# A nanobody against a Myxococcia phosphoesterase

Target, a Myxococcia phosphoesterase or one domain of it: MKGRKPVTSTERIQLAKNTRVIVVADTHSKPHPNTIEIIKEKQPDLILHAGDIGTLSVLDPLKKIAPLIAVRGNIDSVKCDLPDVVTIFFESAGVVRSCWLLTHIAVRGPKLKSPIHSLASAMQAQLVVCGHSHVPLLTHDRGIAVFNPGSCGPRRFVLPILIGQIDIDQAGLHFQHIACSTGETWRPDVG

Starting nanobody (VHH): QVQLVESGGGLVQAGGSLRLSCAASGISSTLAIMAWYRQDPGKQRALVARITSDGRTNYDDSVKGRFTISRDNAKNTVHLQMNSLKPEDTAVYYCNAKPGDRVGDYWGQGTQVTVSS

Here is the predicted structure of the unmutated complex.
């Protein structure tokens, strides 16, 4: 039944000269054993978990590395203390420089679902960060970037085991996928 | 309820040393990152050094080799050992802390460091 409305929240982040955000998703209780050390090596300013956490204790070591924002995924209990959607404002000198949405299920194929597109437009978001598909994604829909870090949880068939990295500087947003097996930038195999 | 209190600033001649200290109180969770920032008049606060709860450090290039950040997690304190001080290190230095379980920075009141030539 479609009676439950999403729990939303807002966070405000002060930008540094260079701000590094690590994005993980779909840990399913068992993030890849290299995940924590790779994230530590990257020295992020912020960590995002795009949902399907599984056992909430997965978040504990992440909270020791940097501030953490997490959303509930479809496997996570509705009774956990996590929002369904977070609007994140990145600010410098009292001015919003970038606005992102974080939510677990955001797309149908390469396009934003209508409710997510409507919210992103209303908030003037530059980016929607999502998970769910376990498939790494970087695309644009009607001027809004859409980023899925892939999954750092248990291997699904041939899909890579990844985390995401988003660097914010004066030139804009810079996206990478990072392989959990090596800690190095991952790119899709073209052929 | 969370308070960061700096100490150890003051006046020192070039080539000298100072040790800044910051104690955090009112904390019930792990501080993921503790840091020192500096502020020059009319400018935004700039990172000088940061340290994670597991001891990983990062320094502004201008202070590498001269400044050392350290922390004591049991006491929730962070220190900045400032050696080989130069007149250009003169600034107000602020302690900063970021908890891991919520977003938001805690800031100290600032301590003046003045390095005379």
């Amino acid at each position: 039944m479609k009676g439950r409305k999403p729990v939303t929240s807002t966070e405000r982040i002060q930008l540094a000269k260079n701000t590094r955000v690590i994005v993980v998703a779909d840990t399913h209780s068992k993030p890849h054993p290299n995940t924590i050390e790779i994230i530590k090596e990257k020295q992020p300013d912020l960590i995002l978990h795009a949902g399907d956490i599984g056992t909430l204790s997965v978040l504990d070591p992440l909270k020791k590395i940097a501030p953490l924002i997490a959303v509930r995924g479809n496997i996570d209990s509705v009774k956990c203390d996590l929002p369904d959607v977070v609007t994140i404002f990145f600010e410098s000198a009292g001015v919003v420089r970038s606005c992102w949405l974080l939510t677990h299920i955001a797309v149908r194929g390469p396009k934003l679902k209508s409710p997510i597109h409507s919210l992103a437009s209303a908030m003037q978001a530059q980016l929607v960060v999502c998970g769910h598909s376990h498939v790494p994604l970087l695309t644009h829909d009607r001027g809004i970037a859409v980023f899925n870090p892939g999954s750092c949880g248990p291997r699904r068939f041939v899909l890579p085991i990844l985390i995401g990295q988003i660097d914010i500087d004066q030139a804009g947003l810079h996206f990478q996928h990072i392989a959990c097996s090596t800690g190095e930038t991952w790119r899709p195999d073209v052929g | 309820q969370v308070q960061l209190v700096e100490s150890g600033g003051g006046l020192v001649q070039a080539g000298g040393s100072l040790r800044l200290s910051c104690a955090a109180s009112g904390i019930s969770s792990t501080l993921a990152i503790m840091a020192w920032y500096r502020q020059d008049p009319g400018k935004q606060r700039a990172l000088v050094a940061r340290i994670t709860s597991d001891g990983r450090t990062n320094y502004d290039d201008s202070v590498k080799g001269r400044f050392t950040i350290s922390r004591d997690n049991a006491k929730n304190t962070v220190h900045l050992q400032m050696n080989s001080l130069k007149p250009e290190d003169t600034a107000v230095y602020y302690c900063n802390a970021k908890p891991g379980d919520r977003v938001g920075d805690y800031w100290g009141q600032g301590t003046q460091v003045t390095v005379s030539s």

The target's site combines a charged helix (E37, K40, E41), the loop after it (Q43, P44, D45), a stretch from K63 to I69, and strand residues E11 and I13. Binder CDR2 faces the helix and loop, CDR1 lies against K64 and A66, and CDR3 reaches the strands. Residues are numbered sequentially along each chain, not by an antibody scheme. All structures and outcomes here are computed, and none has been measured.

## Step 1: N58D

Binder N58, in CDR2, hydrogen-bonds to target Q43. Replacing it with aspartate is predicted to destabilize the complex severely, and no reliable binding mode emerges. Aspartate cannot donate a hydrogen bond as asparagine does, and its charge may be unwelcome near target D45.

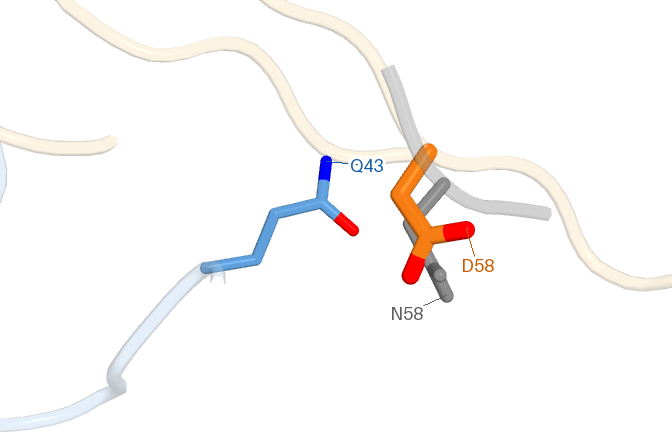
N58D beside target Q43, with the old side chain gray, the new one orange and target residues blue. In every panel, a dashed line is a polar contact in that particular model; the discussion ignores those that don't recur across predictions.

## Step 2: R50Y and R56Y

Binder R50 hydrogen-bonds to the backbone of target P44, while R56 forms salt bridges with target E37 and E41 and rests against K40. With tyrosine at both CDR2 positions, predicted affinity decreases sharply. The binder cannot be placed with confidence, and either substitution could be responsible.

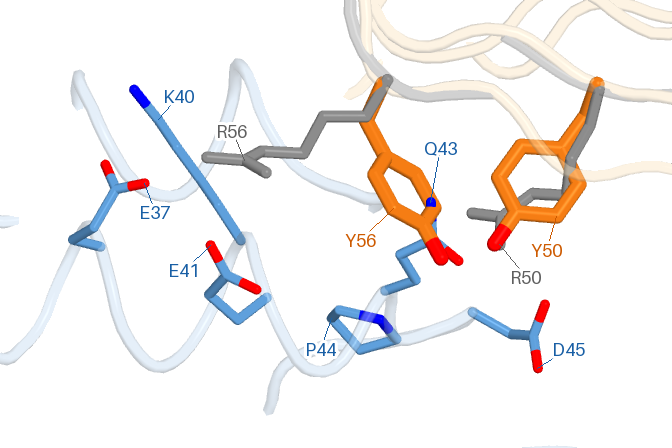
R50Y and R56Y overlaid on the earlier pose, with target E37, K40, E41, Q43, P44 and D45.

## Step 3: A32S and G100Q

Binder A32, in CDR1, lies against target A66, and G100, in CDR3, shares a backbone hydrogen bond with target L68. The pair brings a large predicted loss, with no dependable pose. Glutamine may crowd the close backbone approach, or serine may suit the nonpolar contact poorly.

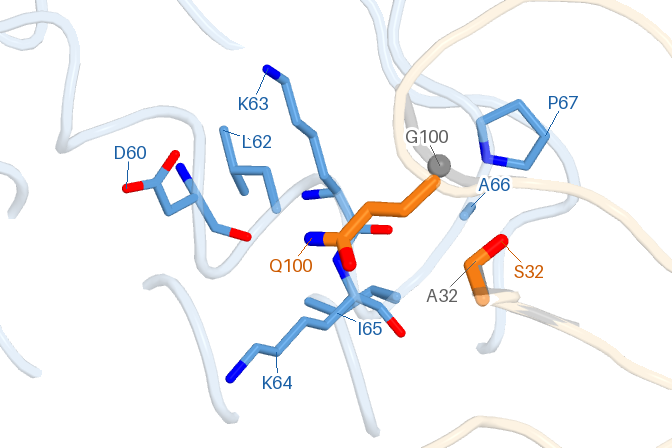
A32S and G100Q overlaid on the earlier pose, near target D60 and L62 through P67.

## Step 4: I33P and V103F

Binder I33 touches target A66, and V103 nestles among target E11, I13 and I69. Together these substitutions are expected to reduce affinity greatly, leaving the pose uncertain. Proline could distort the end of CDR1, and phenylalanine could be too large for valine's niche.

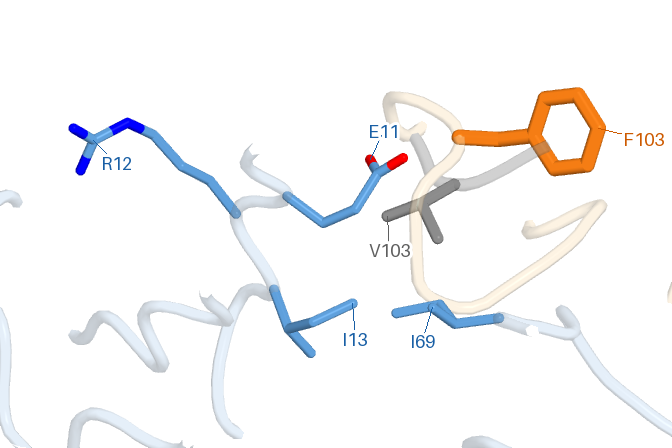
V103F overlaid on the earlier pose, with target E11, R12, I13 and I69.

## Step 5: R56Y

This time tyrosine alone replaces binder R56, the salt-bridge partner of target E37 and E41. Predicted affinity increases, and this becomes the best design so far.

Y56 lies against target K40, E41 and Q43, and binder R50 takes over from N58 in hydrogen-bonding to Q43. A ring spread across these long side chains may be worth more than exposed salt bridges. The result also points to R50Y as the likely problem in step 2.

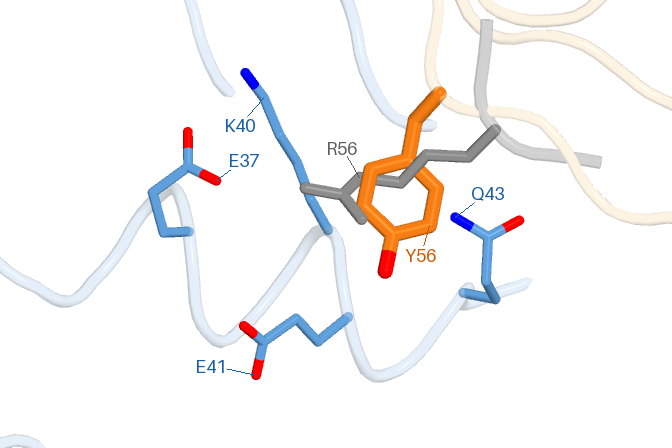
R56Y with target E37, K40, E41 and Q43.

## Step 6: I33T

Threonine replaces binder I33, which rests on target A66. The outcome is a predicted loss, so isoleucine stays. T33 only grazes target I65, and binder R50 trades its hydrogen bonds to Q43 and P44 for a salt bridge with D45. The smaller, more polar side chain probably covers this nonpolar patch less well.

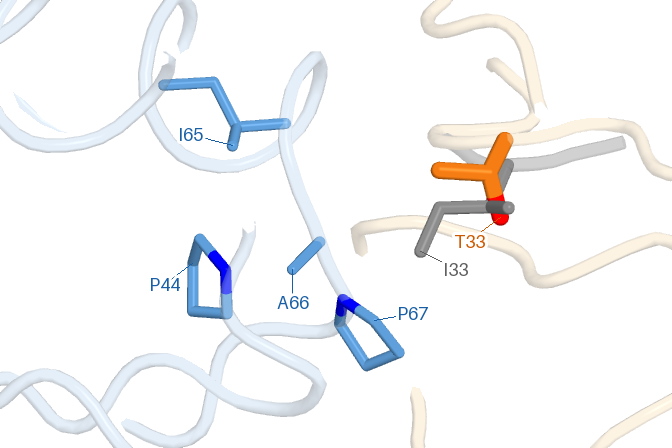
I33T with target P44, I65, A66 and P67.

## Step 7: R50G and S53Y

Binder R50 hydrogen-bonds to target Q43 and the P44 backbone, while S53 touches target K64 and hydrogen-bonds to its backbone. Predicted affinity is essentially unchanged, and neither substitution is kept.

G50 makes no lasting contact, and Y53 leans on K64 without serine's hydrogen bonds. Binder T30 now also meets K64, and the backbone of binder T57 bonds to Q43. These contacts may offset what is lost.

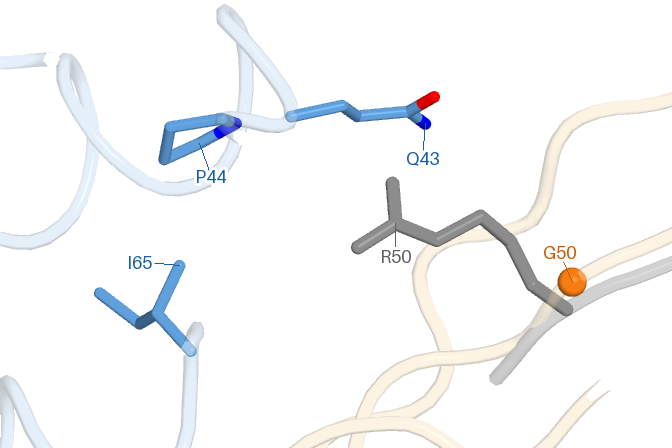
R50G with target Q43, P44 and I65.

## Step 8: R50H

Histidine takes the place of binder R50, which bonds to target Q43 and P44. This is predicted to destabilize the complex strongly, and no convincing pose remains. Because glycine is tolerated alongside S53Y, lost hydrogen bonds seem an incomplete explanation. A rigid ring, whether histidine or tyrosine, may fit badly here.

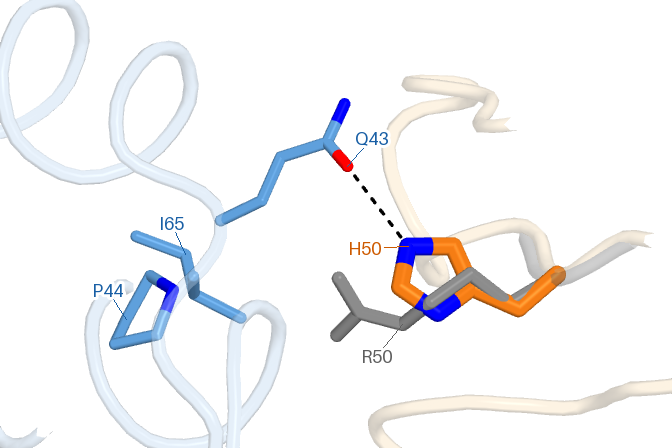
R50H with target Q43, P44 and I65.

## Step 9: K98M

Binder K98, in CDR3, lies against target P67. Methionine is expected to reduce affinity markedly, and the binder's placement becomes unreliable. The contacts do not explain this, since methionine should also sit comfortably against proline.

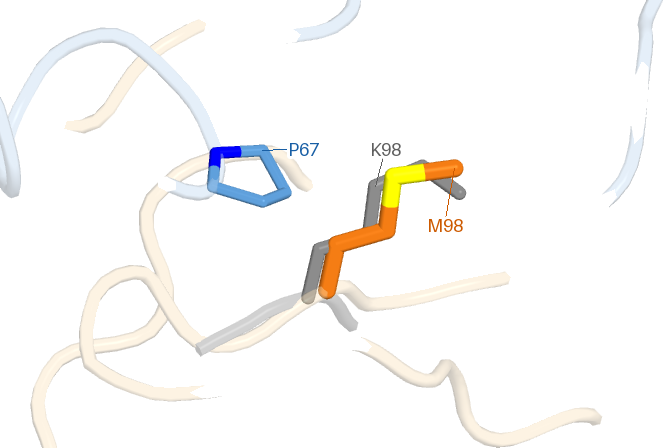
K98M beside target P67.

## Step 10: S53I and N58R

Binder S53 touches target K64 and bonds to its backbone, whereas N58 now only brushes target Q43. The pair is predicted to stabilize the complex, and both substitutions are carried forward with Y56.

I53 rests against K64, and R58 forms a salt bridge with target D45. Binder R50 also pairs with D45 and releases Q43, which bonds to the binder's T57 backbone. Nonpolar contact with the lysine and positive charge near the aspartate are both plausible contributors, but their shares are unknown.

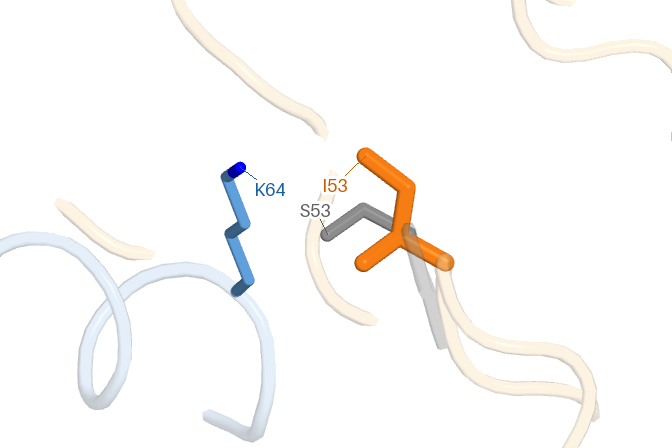
S53I beside target K64.

## Step 11: R58D

This substitution reverses the charge of binder R58, the partner of target D45. Predicted affinity decreases, and arginine is retained. D58 makes only a glancing contact with target Q43, and binder R50 loses its own bridge to D45. As in step 1, repulsion between the aspartates is a likely cause.

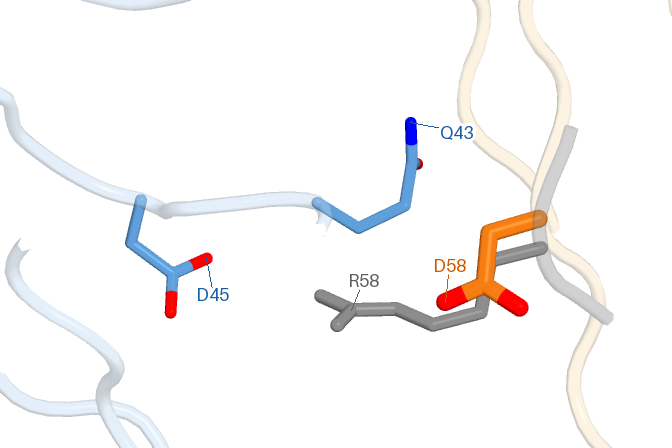
R58D with target Q43 and D45.

## Step 12: I53D and R102K

Binder I53 lies against target K64, while R102, in CDR3, scarcely reaches target P67. A large predicted loss follows, without a trustworthy pose. Aspartate may be a poor cover for the lysine's hydrocarbon stem despite their opposite charges, although a role for R102K cannot be excluded.

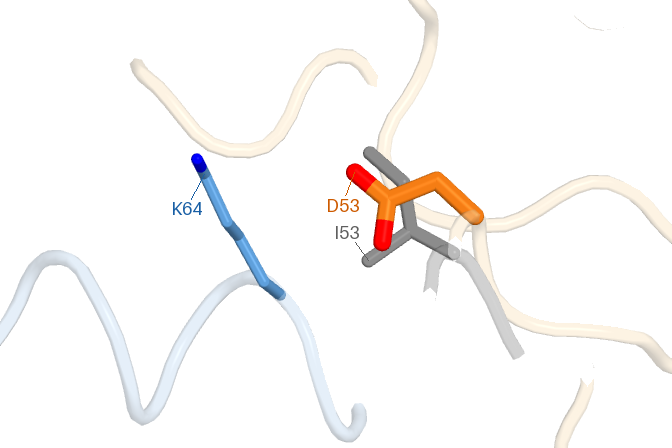
I53D beside target K64.

## Step 13: D54A

Binder D54, in CDR2, touches target K40 and forms a salt bridge with it. Alanine leaves predicted affinity about level, and the best design so far keeps aspartate. A54 hardly reaches K40, which suggests that the salt bridge adds little, perhaps because water competes for both charges.

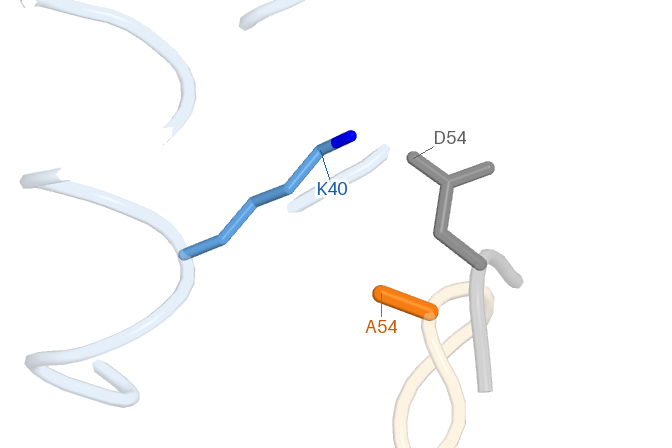
D54A beside target K40.

## Step 14: Y56H and R58T

In the best design so far, binder Y56 hydrogen-bonds to target E37 and lies across K40 and E41, while R58 pairs with D45. The two substitutions are expected to reduce affinity and are not adopted. H56 touches target Q43, and T58 hydrogen-bonds to it. Both shorter side chains thus settle on the same glutamine, and the lost helix contacts, the lost salt bridge or both may explain the result.

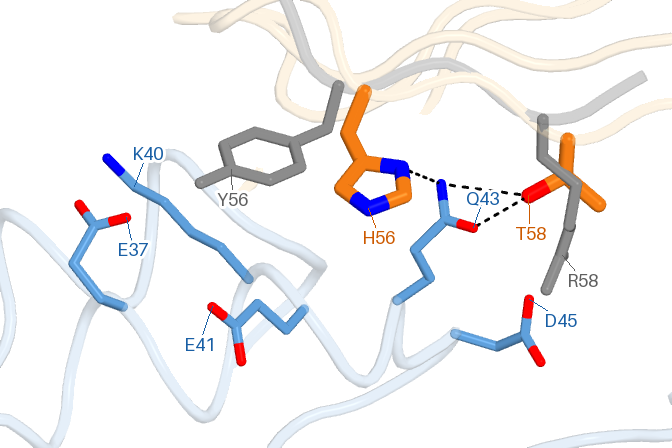
Y56H and R58T with target E37, K40, E41, Q43 and D45.

## Step 15: A32I

Binder A32 now sits against both target K64 and A66. With isoleucine there, predicted affinity falls steeply and no credible pose is found. The space probably cannot hold a branched side chain. Serine's result in step 3 could have another cause, since G100Q accompanies it.

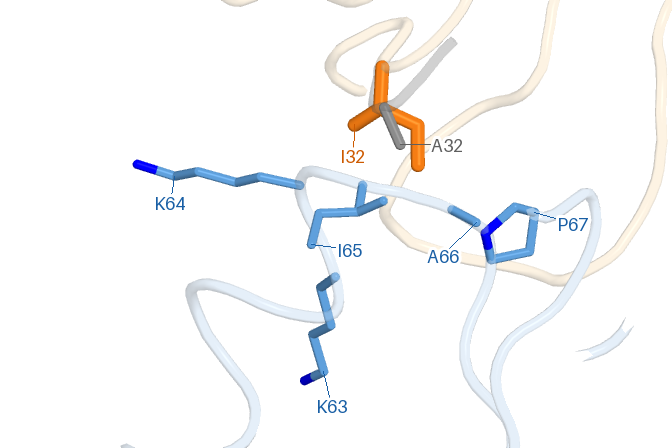
A32I with target K63 through P67.

## Step 16: T30I

Binder T30, in CDR1, has no persistent target contact in the best design so far. Isoleucine is expected to enhance affinity, and it is kept. I30 reaches target K64, joining binder A32 and I53 around that residue. It probably adds nonpolar contact with the lysine's stem from a position with room to spare.

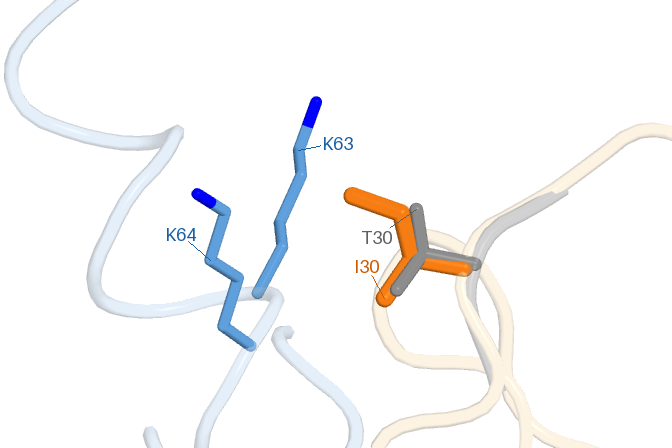
T30I with target K63 and K64.

## Step 17: D54Q

Glutamine replaces binder D54, the salt-bridge partner of target K40. The substitution is predicted to destabilize the complex greatly, so aspartate remains.

Q54 still touches K40 and bonds to the backbone of target K64, while binder framework residue Q44 meets target A93. However, the contacts of binder A32 with K64, R50 with P44 and Y56 with E41 disappear. Since alanine is tolerated, the longer side chain probably shifts the binder, and the missing charge is a less likely cause.

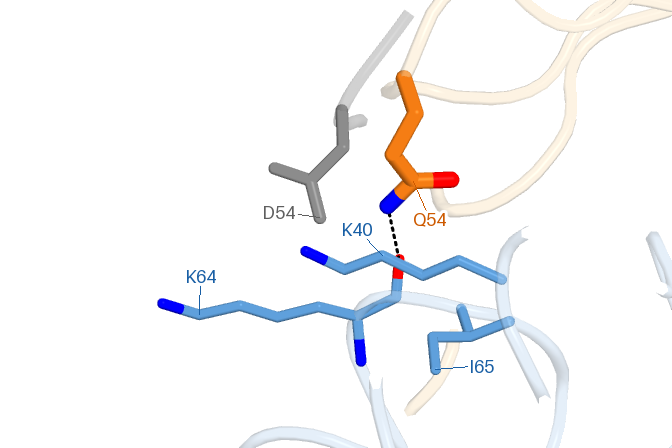
D54Q with target K40, K64 and I65.

## The final design

The best design overall comes from step 16: QVQLVESGGGLVQAGGSLRLSCAASGISSILAIMAWYRQDPGKQRALVARITIDGYTRYDDSVKGRFTISRDNAKNTVHLQMNSLKPEDTAVYYCNAKPGDRVGDYWGQGTQVTVSS

It carries T30I, S53I, R56Y and N58R. Its modelled interface is confident, and it shows a large predicted gain over the starting nanobody.

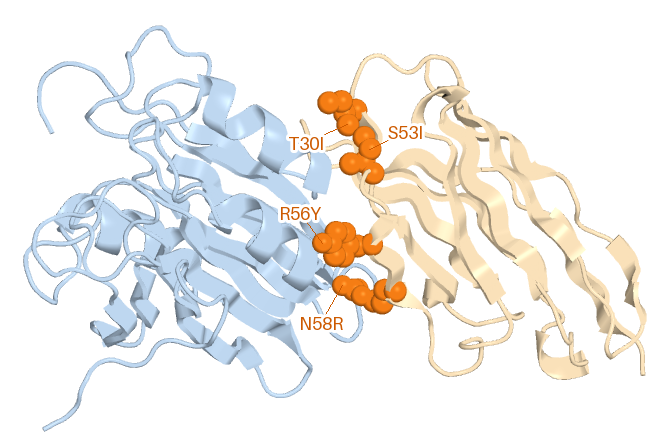
The final complex, with the target pale blue, the binder pale orange and side chains that differ from the start as orange spheres.

## What this target wants

The predictions favor nonpolar side chains around target K64 and A66: isoleucine at binder positions 30, 33 and 53, with a small alanine at 32. On the charged helix they favor tyrosine at 56, spanning target K40, E41 and Q43 and bonding to E37. Near target D45 they favor arginine at 58, accompanied by R50. Binder position 54 appears to need a short side chain more than a charge.

In CDR3, the predictions support keeping K98 against target P67. Binder G100 on the L68 backbone and V103 among E11, I13 and I69 also look worth preserving, though each is changed only as part of a pair. The contact of binder D101 with target K63 is untested.

The predictions disfavor aspartate at binder position 58, rings at 50, bulk at 32, threonine at 33, glutamine at 54 and methionine at 98.